# Editing a nanobody against a Liquorilactobacillus DUF2922 protein

The target is a DUF2922 domain-containing protein from Liquorilactobacillus, possibly one domain of it: MKQLDLVFAGQTGQIKHHLRLNYINNSLDKETVLKAMQDITELGIFIDKKGEKLYDRPLSAQYVDKQETPIITA

The starting binder is a 122-residue nanobody: QVQLQESGGGSVQAGGSLTLSCAASGYISSTYIAGWFRQAPGKENEGVAAIISYDDTTTYADSVKGRFTISRDNAKDTVYLRMNSLKPEDTAIYYCASQEIVLENLRTYTYWGQGTQVTVSS

Co-folded model of the target and the binder:
């Protein structure tokens, strides 16, 4: 299972916000990921207590690979 | 094509309650971000509340926190905004918006409802 962790700056630029997507294709290119992040920032629907956007500017994106390595199977 | 259908708007006296619904039809993904914006005459559009379908994370504008509750019905792809303790300054056209995320290719699609009027009289 692959998780894609999208990291955004909030509107003030001081706090990072994560949007994590499970069951993601692990072969997406940079341009595709950045386009999706930009679409999310353009919608602007997530706001904090002060009315400032949570997802204002893309910062980074990384895959998180979750694996189980069995030691005991019973 | 996805359609968002808002309902539940109307007129109410200050202190009253309304529940808005936003029913989506045609999503191809179970992953979406959805919520509500509002626009009063002569004012800019402002976000009110939002929810993420995969973990039900919610956010609220400070002006509505404690009075409004966003929720969803996963089985119907419907998002609700329960508005309590309404004030005249809540008067606006309320727009449902959503952003569907297709996980295979990370394509995103943004949808808007037609708007529903909420009027709160003193």

The target site includes a strand around Leu19 to Asn22, a helical stretch from Thr32 to Leu43, and adjoining loops. Numbering is sequential along each chain, not by an antibody scheme.

All structures and binding effects here are computed, and none is measured. Each mutant is built on and compared with the baseline, the best design so far. Edits always refer to the binder. The first baseline is the starting design, which has no reliable modelled position on the target.

## p.Leu103Tyr/p.Thr108Met

Two CDR3 residues with no assignable contacts grow larger. The pair is likely a setback. The mutant also lacks a dependable pose, so neither edit can be singled out.

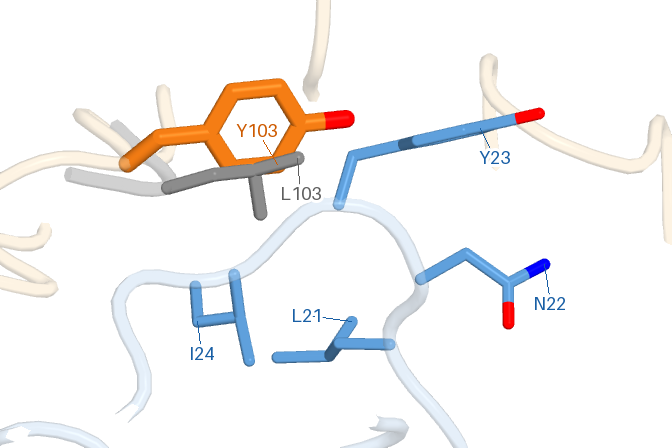
Edit p.Leu103Tyr near target Leu21 to Ile24, with the old side chain gray, the new one orange and target residues blue. Only one of the repeated predictions is pictured each time, with dashes for its possible hydrogen bonds; the text goes by what most predictions agree on, which may be fewer bonds.

## p.Thr59Val/p.Leu106Val

Valine removes a hydroxyl in CDR2 and shortens a leucine in CDR3. As a result, predicted affinity is lost. With both designs poorly placed, contacts offer no explanation.

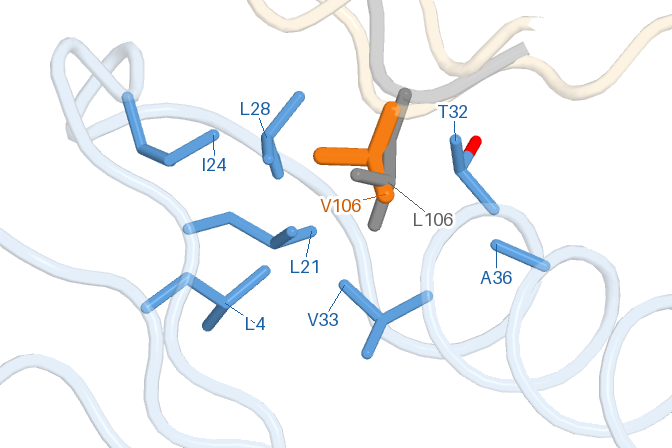
Edit p.Leu106Val with target residues including Leu4, Leu28, Val33 and Ala36.

## p.Glu104His

An acidic CDR3 side chain gives way to an imidazole ring. On this prediction, binding would be about the same. The binder's placement stays uncertain.

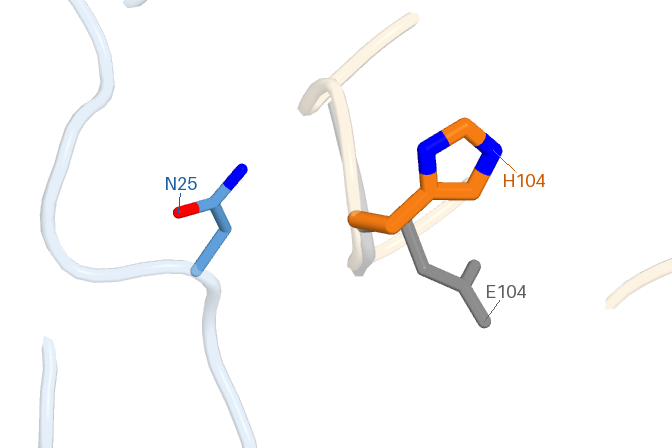
Edit p.Glu104His near target Asn25.

## p.Ala97Tyr/p.Gln99Tyr

Two tyrosines enter the start of CDR3. With them, the binder is predicted to bind less avidly. The added bulk could crowd the loop's base, but no trustworthy complex is available to check.

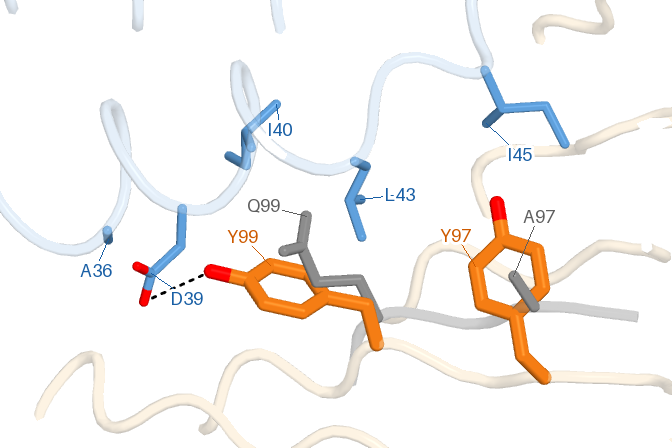
Edits p.Ala97Tyr/p.Gln99Tyr with target Ala36, Asp39, Ile40, Leu43 and Ile45.

## p.Gly35Phe/p.Ala97Ser

CDR1 takes a large ring in place of glycine, and CDR3 takes a hydroxyl. This is likely a step backward. The pose remains unresolved, as does each edit's share.

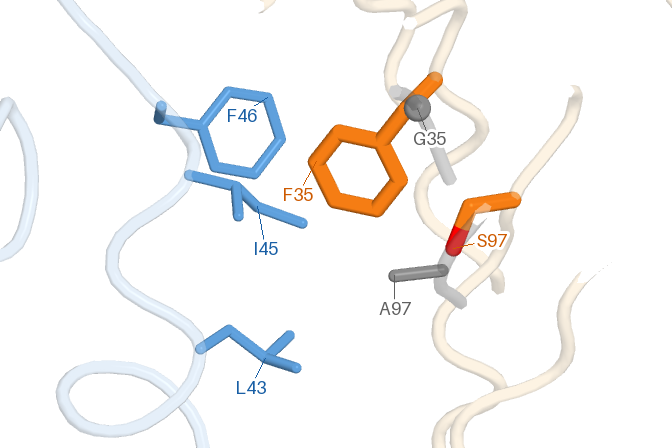
Edits p.Gly35Phe/p.Ala97Ser with target Leu43, Ile45 and Phe46.

## p.Leu103Arg

A hydrophobic CDR3 residue becomes long and positively charged. Predicted affinity is neither gained nor lost. Since neither design docks convincingly, this says little about tolerance for charge at an interface.

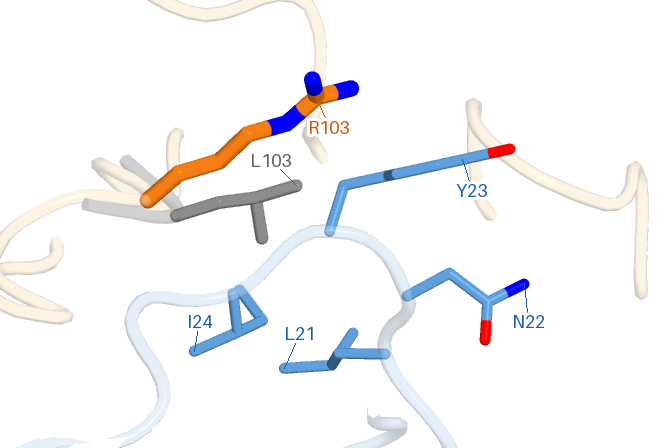
Edit p.Leu103Arg near target Leu21 to Ile24.

## p.Gln99Leu/p.Thr110Pro

Two polar CDR3 residues become nonpolar, with proline also restricting the backbone. On this prediction, binding would be little different. No clear pose emerges, and the baseline is still the starting design.

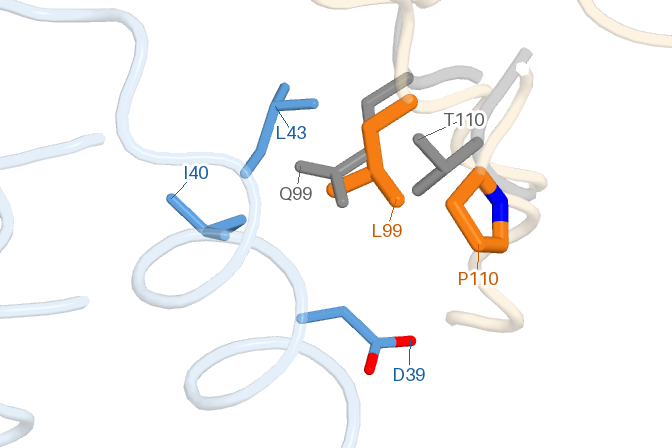
Edits p.Gln99Leu/p.Thr110Pro with target Asp39, Ile40 and Leu43.

## p.Tyr54Gln

A CDR2 tyrosine, with no known partners, becomes a slimmer, flexible amide. With this edit, the binder is expected to bind more avidly.

The complex now has a credible pose. Gln54 lies against target Leu21 and Asn22 and hydrogen-bonds to Asn22, including its backbone. An amide can both donate and accept hydrogen bonds, which probably suits this strand and helps fix the binder in place. The mutant becomes the baseline.

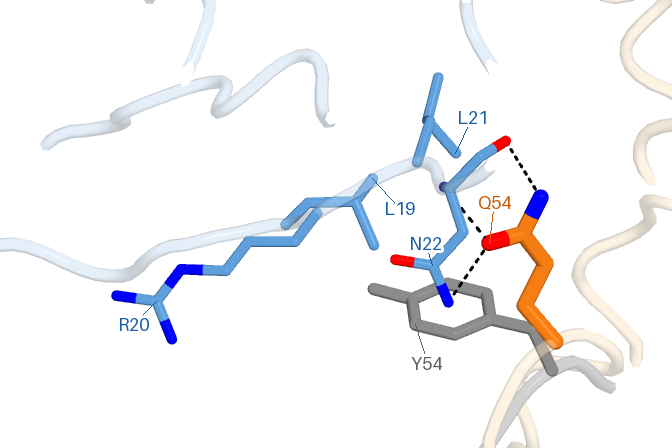
Edit p.Tyr54Gln with target Leu19, Arg20, Leu21 and Asn22.

## p.Leu103Met

In the new baseline, CDR3 Leu103 rests on target Leu21 and Ile24. Swapping it for methionine is likely a wash.

Met103 keeps target Leu21 and trades Ile24 for Tyr23. Binder Trp112 reaches target Leu43, while binder Ile52 and Ile101 lose target Leu19 and Leu21, respectively. The gains and losses appear to cancel, and leucine stays.

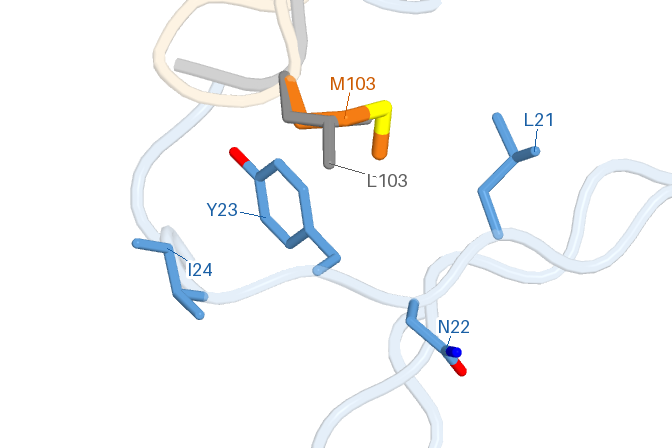
Edit p.Leu103Met near target Leu21 to Ile24.

## p.Gly35Asp

Gly35 in CDR1 only grazes target Ile45. When it becomes aspartate, predicted affinity is lost.

The pose turns unreliable again. There may be little room for a side chain here, and a charge would be a poor neighbour for isoleucine.

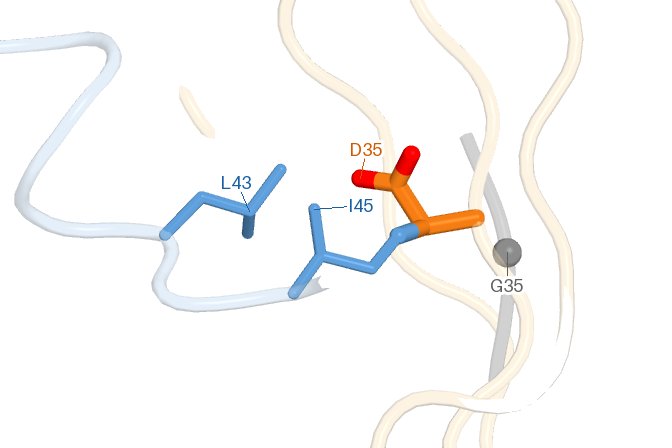
Edit p.Gly35Asp with target Leu43 and Ile45.

## p.Leu103Phe

The leucine that contacts target Leu21 and Ile24 becomes aromatic. On this prediction, binding would be weaker.

The model can no longer place the binder with confidence. Given that methionine is tolerated, the rigid ring may be the problem, a reading consistent with the earlier Tyr103 double mutant.

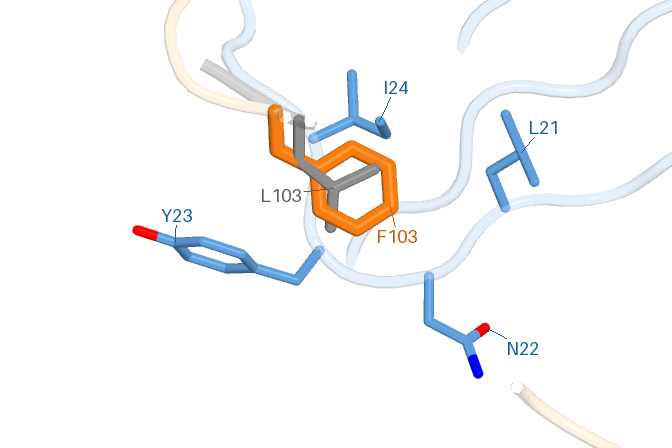
Edit p.Leu103Phe near target Leu21 to Ile24.

## p.Thr108Ile

CDR3 Thr108 sits against Ala36 and Asp39 of the target helix and hydrogen-bonds to Asp39. With isoleucine there, the binder is predicted to bind much more avidly.

Ile108 keeps both neighbours without the hydrogen bond. Elsewhere, binder Gln54 bonds to the backbone of target Arg20, the backbone of binder Glu104 bonds to target Asn25, and binder Trp112 meets target Leu43. Binder Ile33 and Gln99 leave target Ile40, and binder Ile52 leaves target Leu19.

A larger nonpolar branch probably covers the helix better and reseats the binder. The earlier Met108 came with Tyr103 and no firm pose, so it does not test this idea. Ile108 joins Gln54 in the baseline.

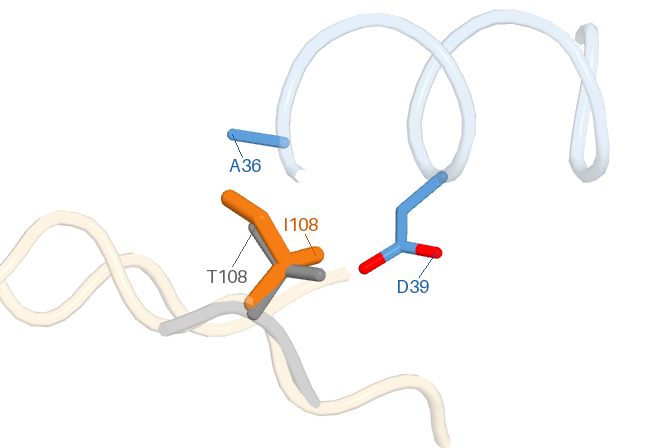
Edit p.Thr108Ile with target Ala36 and Asp39.

## p.Ala50Met

CDR2 Ala50 nestles against target Ile45 and Phe46. Lengthening it to methionine is likely a setback.

Met50 keeps target Phe46 and reaches Leu54, but gives up Ile45. Binder Ile52 and Thr59 both lose target Phe46, and binder Phe37 loses target Leu43. Binder Ile33, Thr110 and Trp112 pick up target Leu19, Leu43 and Ile45, respectively, evidently without making up the difference. The longer chain seems to push its neighbours off the target loop.

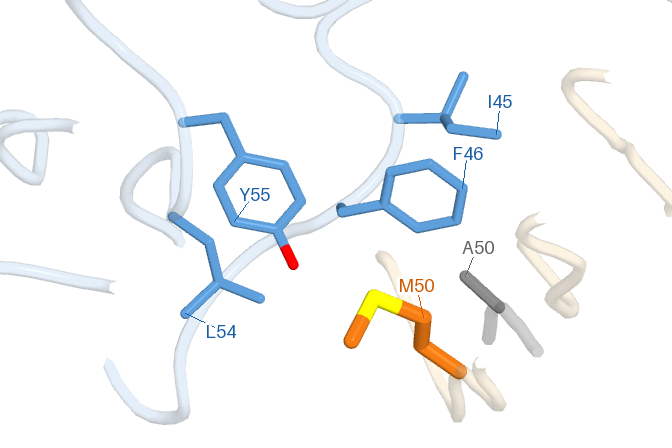
Edit p.Ala50Met with target Ile45, Phe46, Leu54 and Tyr55.

## p.Ile52Phe/p.Glu104His

CDR2 Ile52 touches target Phe46, and CDR3 Glu104 hydrogen-bonds through its backbone to target Asn25. As a result of the two edits, a large amount of predicted affinity is gained.

Phe52 spans target Leu19, Leu21 and Phe46, and binder Thr59 gains a hydrogen bond to the backbone of target Ile47. His104 only brushes target Asn25 and Leu28. A ring bridging the strand and the loop is a plausible cause, but histidine was tested alone only in the unplaced starting design, so the credit cannot be divided. Both edits enter the baseline.

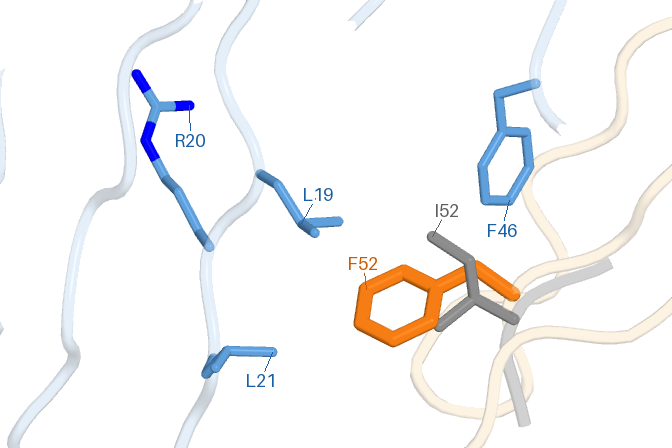
Edit p.Ile52Phe with target Leu19, Arg20, Leu21 and Phe46.

## p.Gly35Ser/p.Thr59Val

Gly35 lightly touches target Ile45, while Thr59 lies on target Phe46 and Ile47 and bonds to the Ile47 backbone. On this prediction, the pair of edits would make binding far weaker.

Ser35 just reaches target Leu43, and Val59 retains only Phe46. Binder Gln54 loses its bond to target Arg20, and binder Leu106 loses target Leu4. Valine resembles threonine in shape but has no hydroxyl, which may explain the lost Ile47 bond. Crowding at position 35 could also contribute.

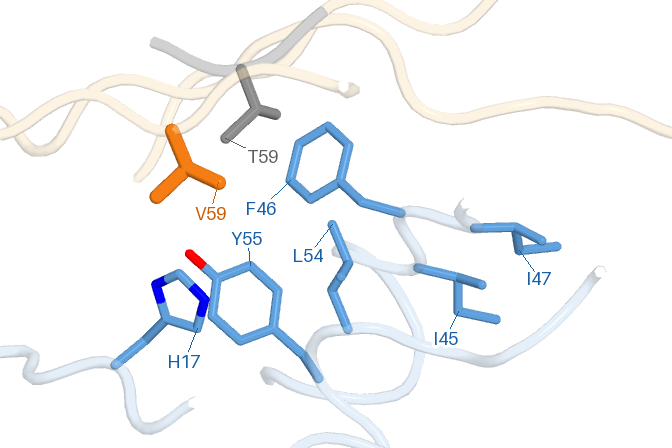
Edit p.Thr59Val with target residues including Ile45, Phe46 and Ile47.

## p.Phe52Gln

The ring contacting target Leu19, Leu21 and Phe46 becomes an amide. With this edit, the binder is expected to bind less avidly.

Gln52 holds only target Phe46. Losing the leucines suggests that this patch rewards a broad hydrophobic side chain, although glutamine serves well at nearby binder position 54.

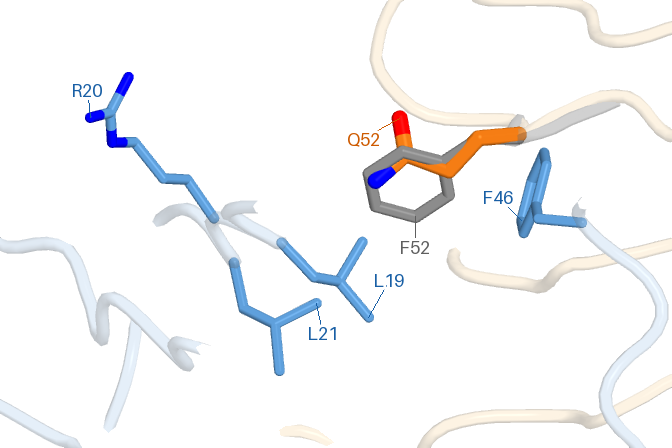
Edit p.Phe52Gln with target Leu19, Arg20, Leu21 and Phe46.

## p.Ala34Tyr

CDR1 Ala34 makes only glancing contact with target Ile45. Replacing it with tyrosine is likely a major setback.

Tyr34 makes the same faint contact, so the interface does not explain the drop. The ring might instead disturb the nanobody's own packing.

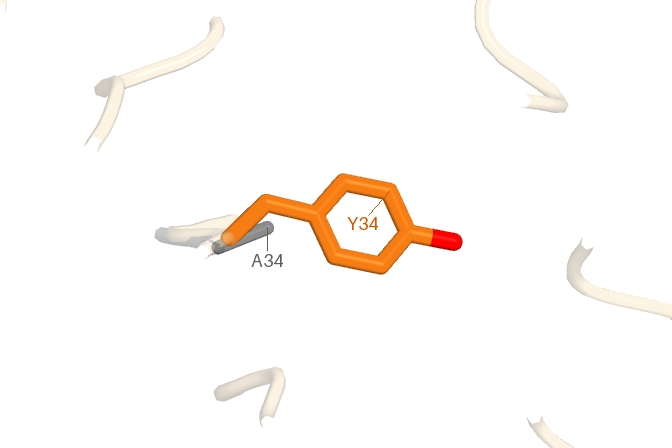
Edit p.Ala34Tyr, with no target residue close enough to be drawn.

## What the predictions favor

The best design carries p.Ile52Phe/p.Tyr54Gln/p.Glu104His/p.Thr108Ile: QVQLQESGGGSVQAGGSLTLSCAASGYISSTYIAGWFRQAPGKENEGVAAIFSQDDTTTYADSVKGRFTISRDNAKDTVYLRMNSLKPEDTAIYYCASQEIVLHNLRIYTYWGQGTQVTVSS

Its modelled interface is confident, and it is predicted to bind far better than the starting design.

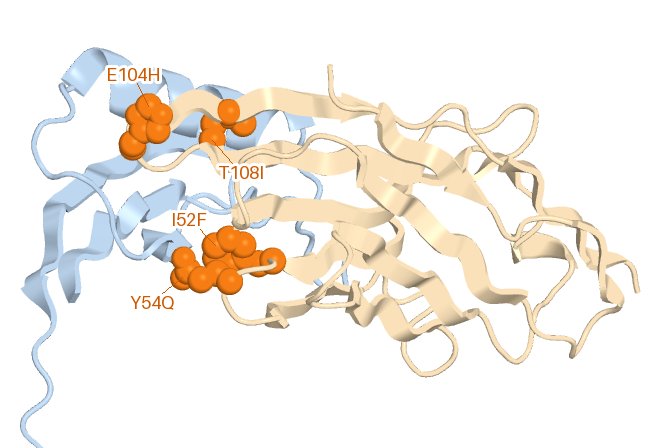
The final complex, with the target pale blue, the binder pale orange and the side chains that differ from the start as orange spheres.

In CDR2, the predictions favor a large hydrophobic ring at position 52, bridging target Leu19, Leu21 and Phe46, and an amide at 54 that bonds to the backbone of target Arg20 and Asn22. They favor keeping Ala50 small against target Ile45 and Phe46 and, less certainly, keeping Thr59 for its bond to target Ile47.

In CDR3, they favor aliphatic side chains: isoleucine at 108 against target Ala36 and Asp39, and leucine or methionine at 103 against target Leu21. Binder Leu106 covers target Leu4, Leu28, Val33 and Ala36, while binder Gln99 bonds to the backbone of target Asp39, though neither was edited alone. Framework Phe37 and Trp112 add packing on target Leu43.

The predictions argue against bulk at binder positions 34 and 50, an aromatic ring at 103 and a polar amide at 52. They also favor leaving Gly35 alone, since every mutant that changes it fares worse, although only aspartate was tested by itself.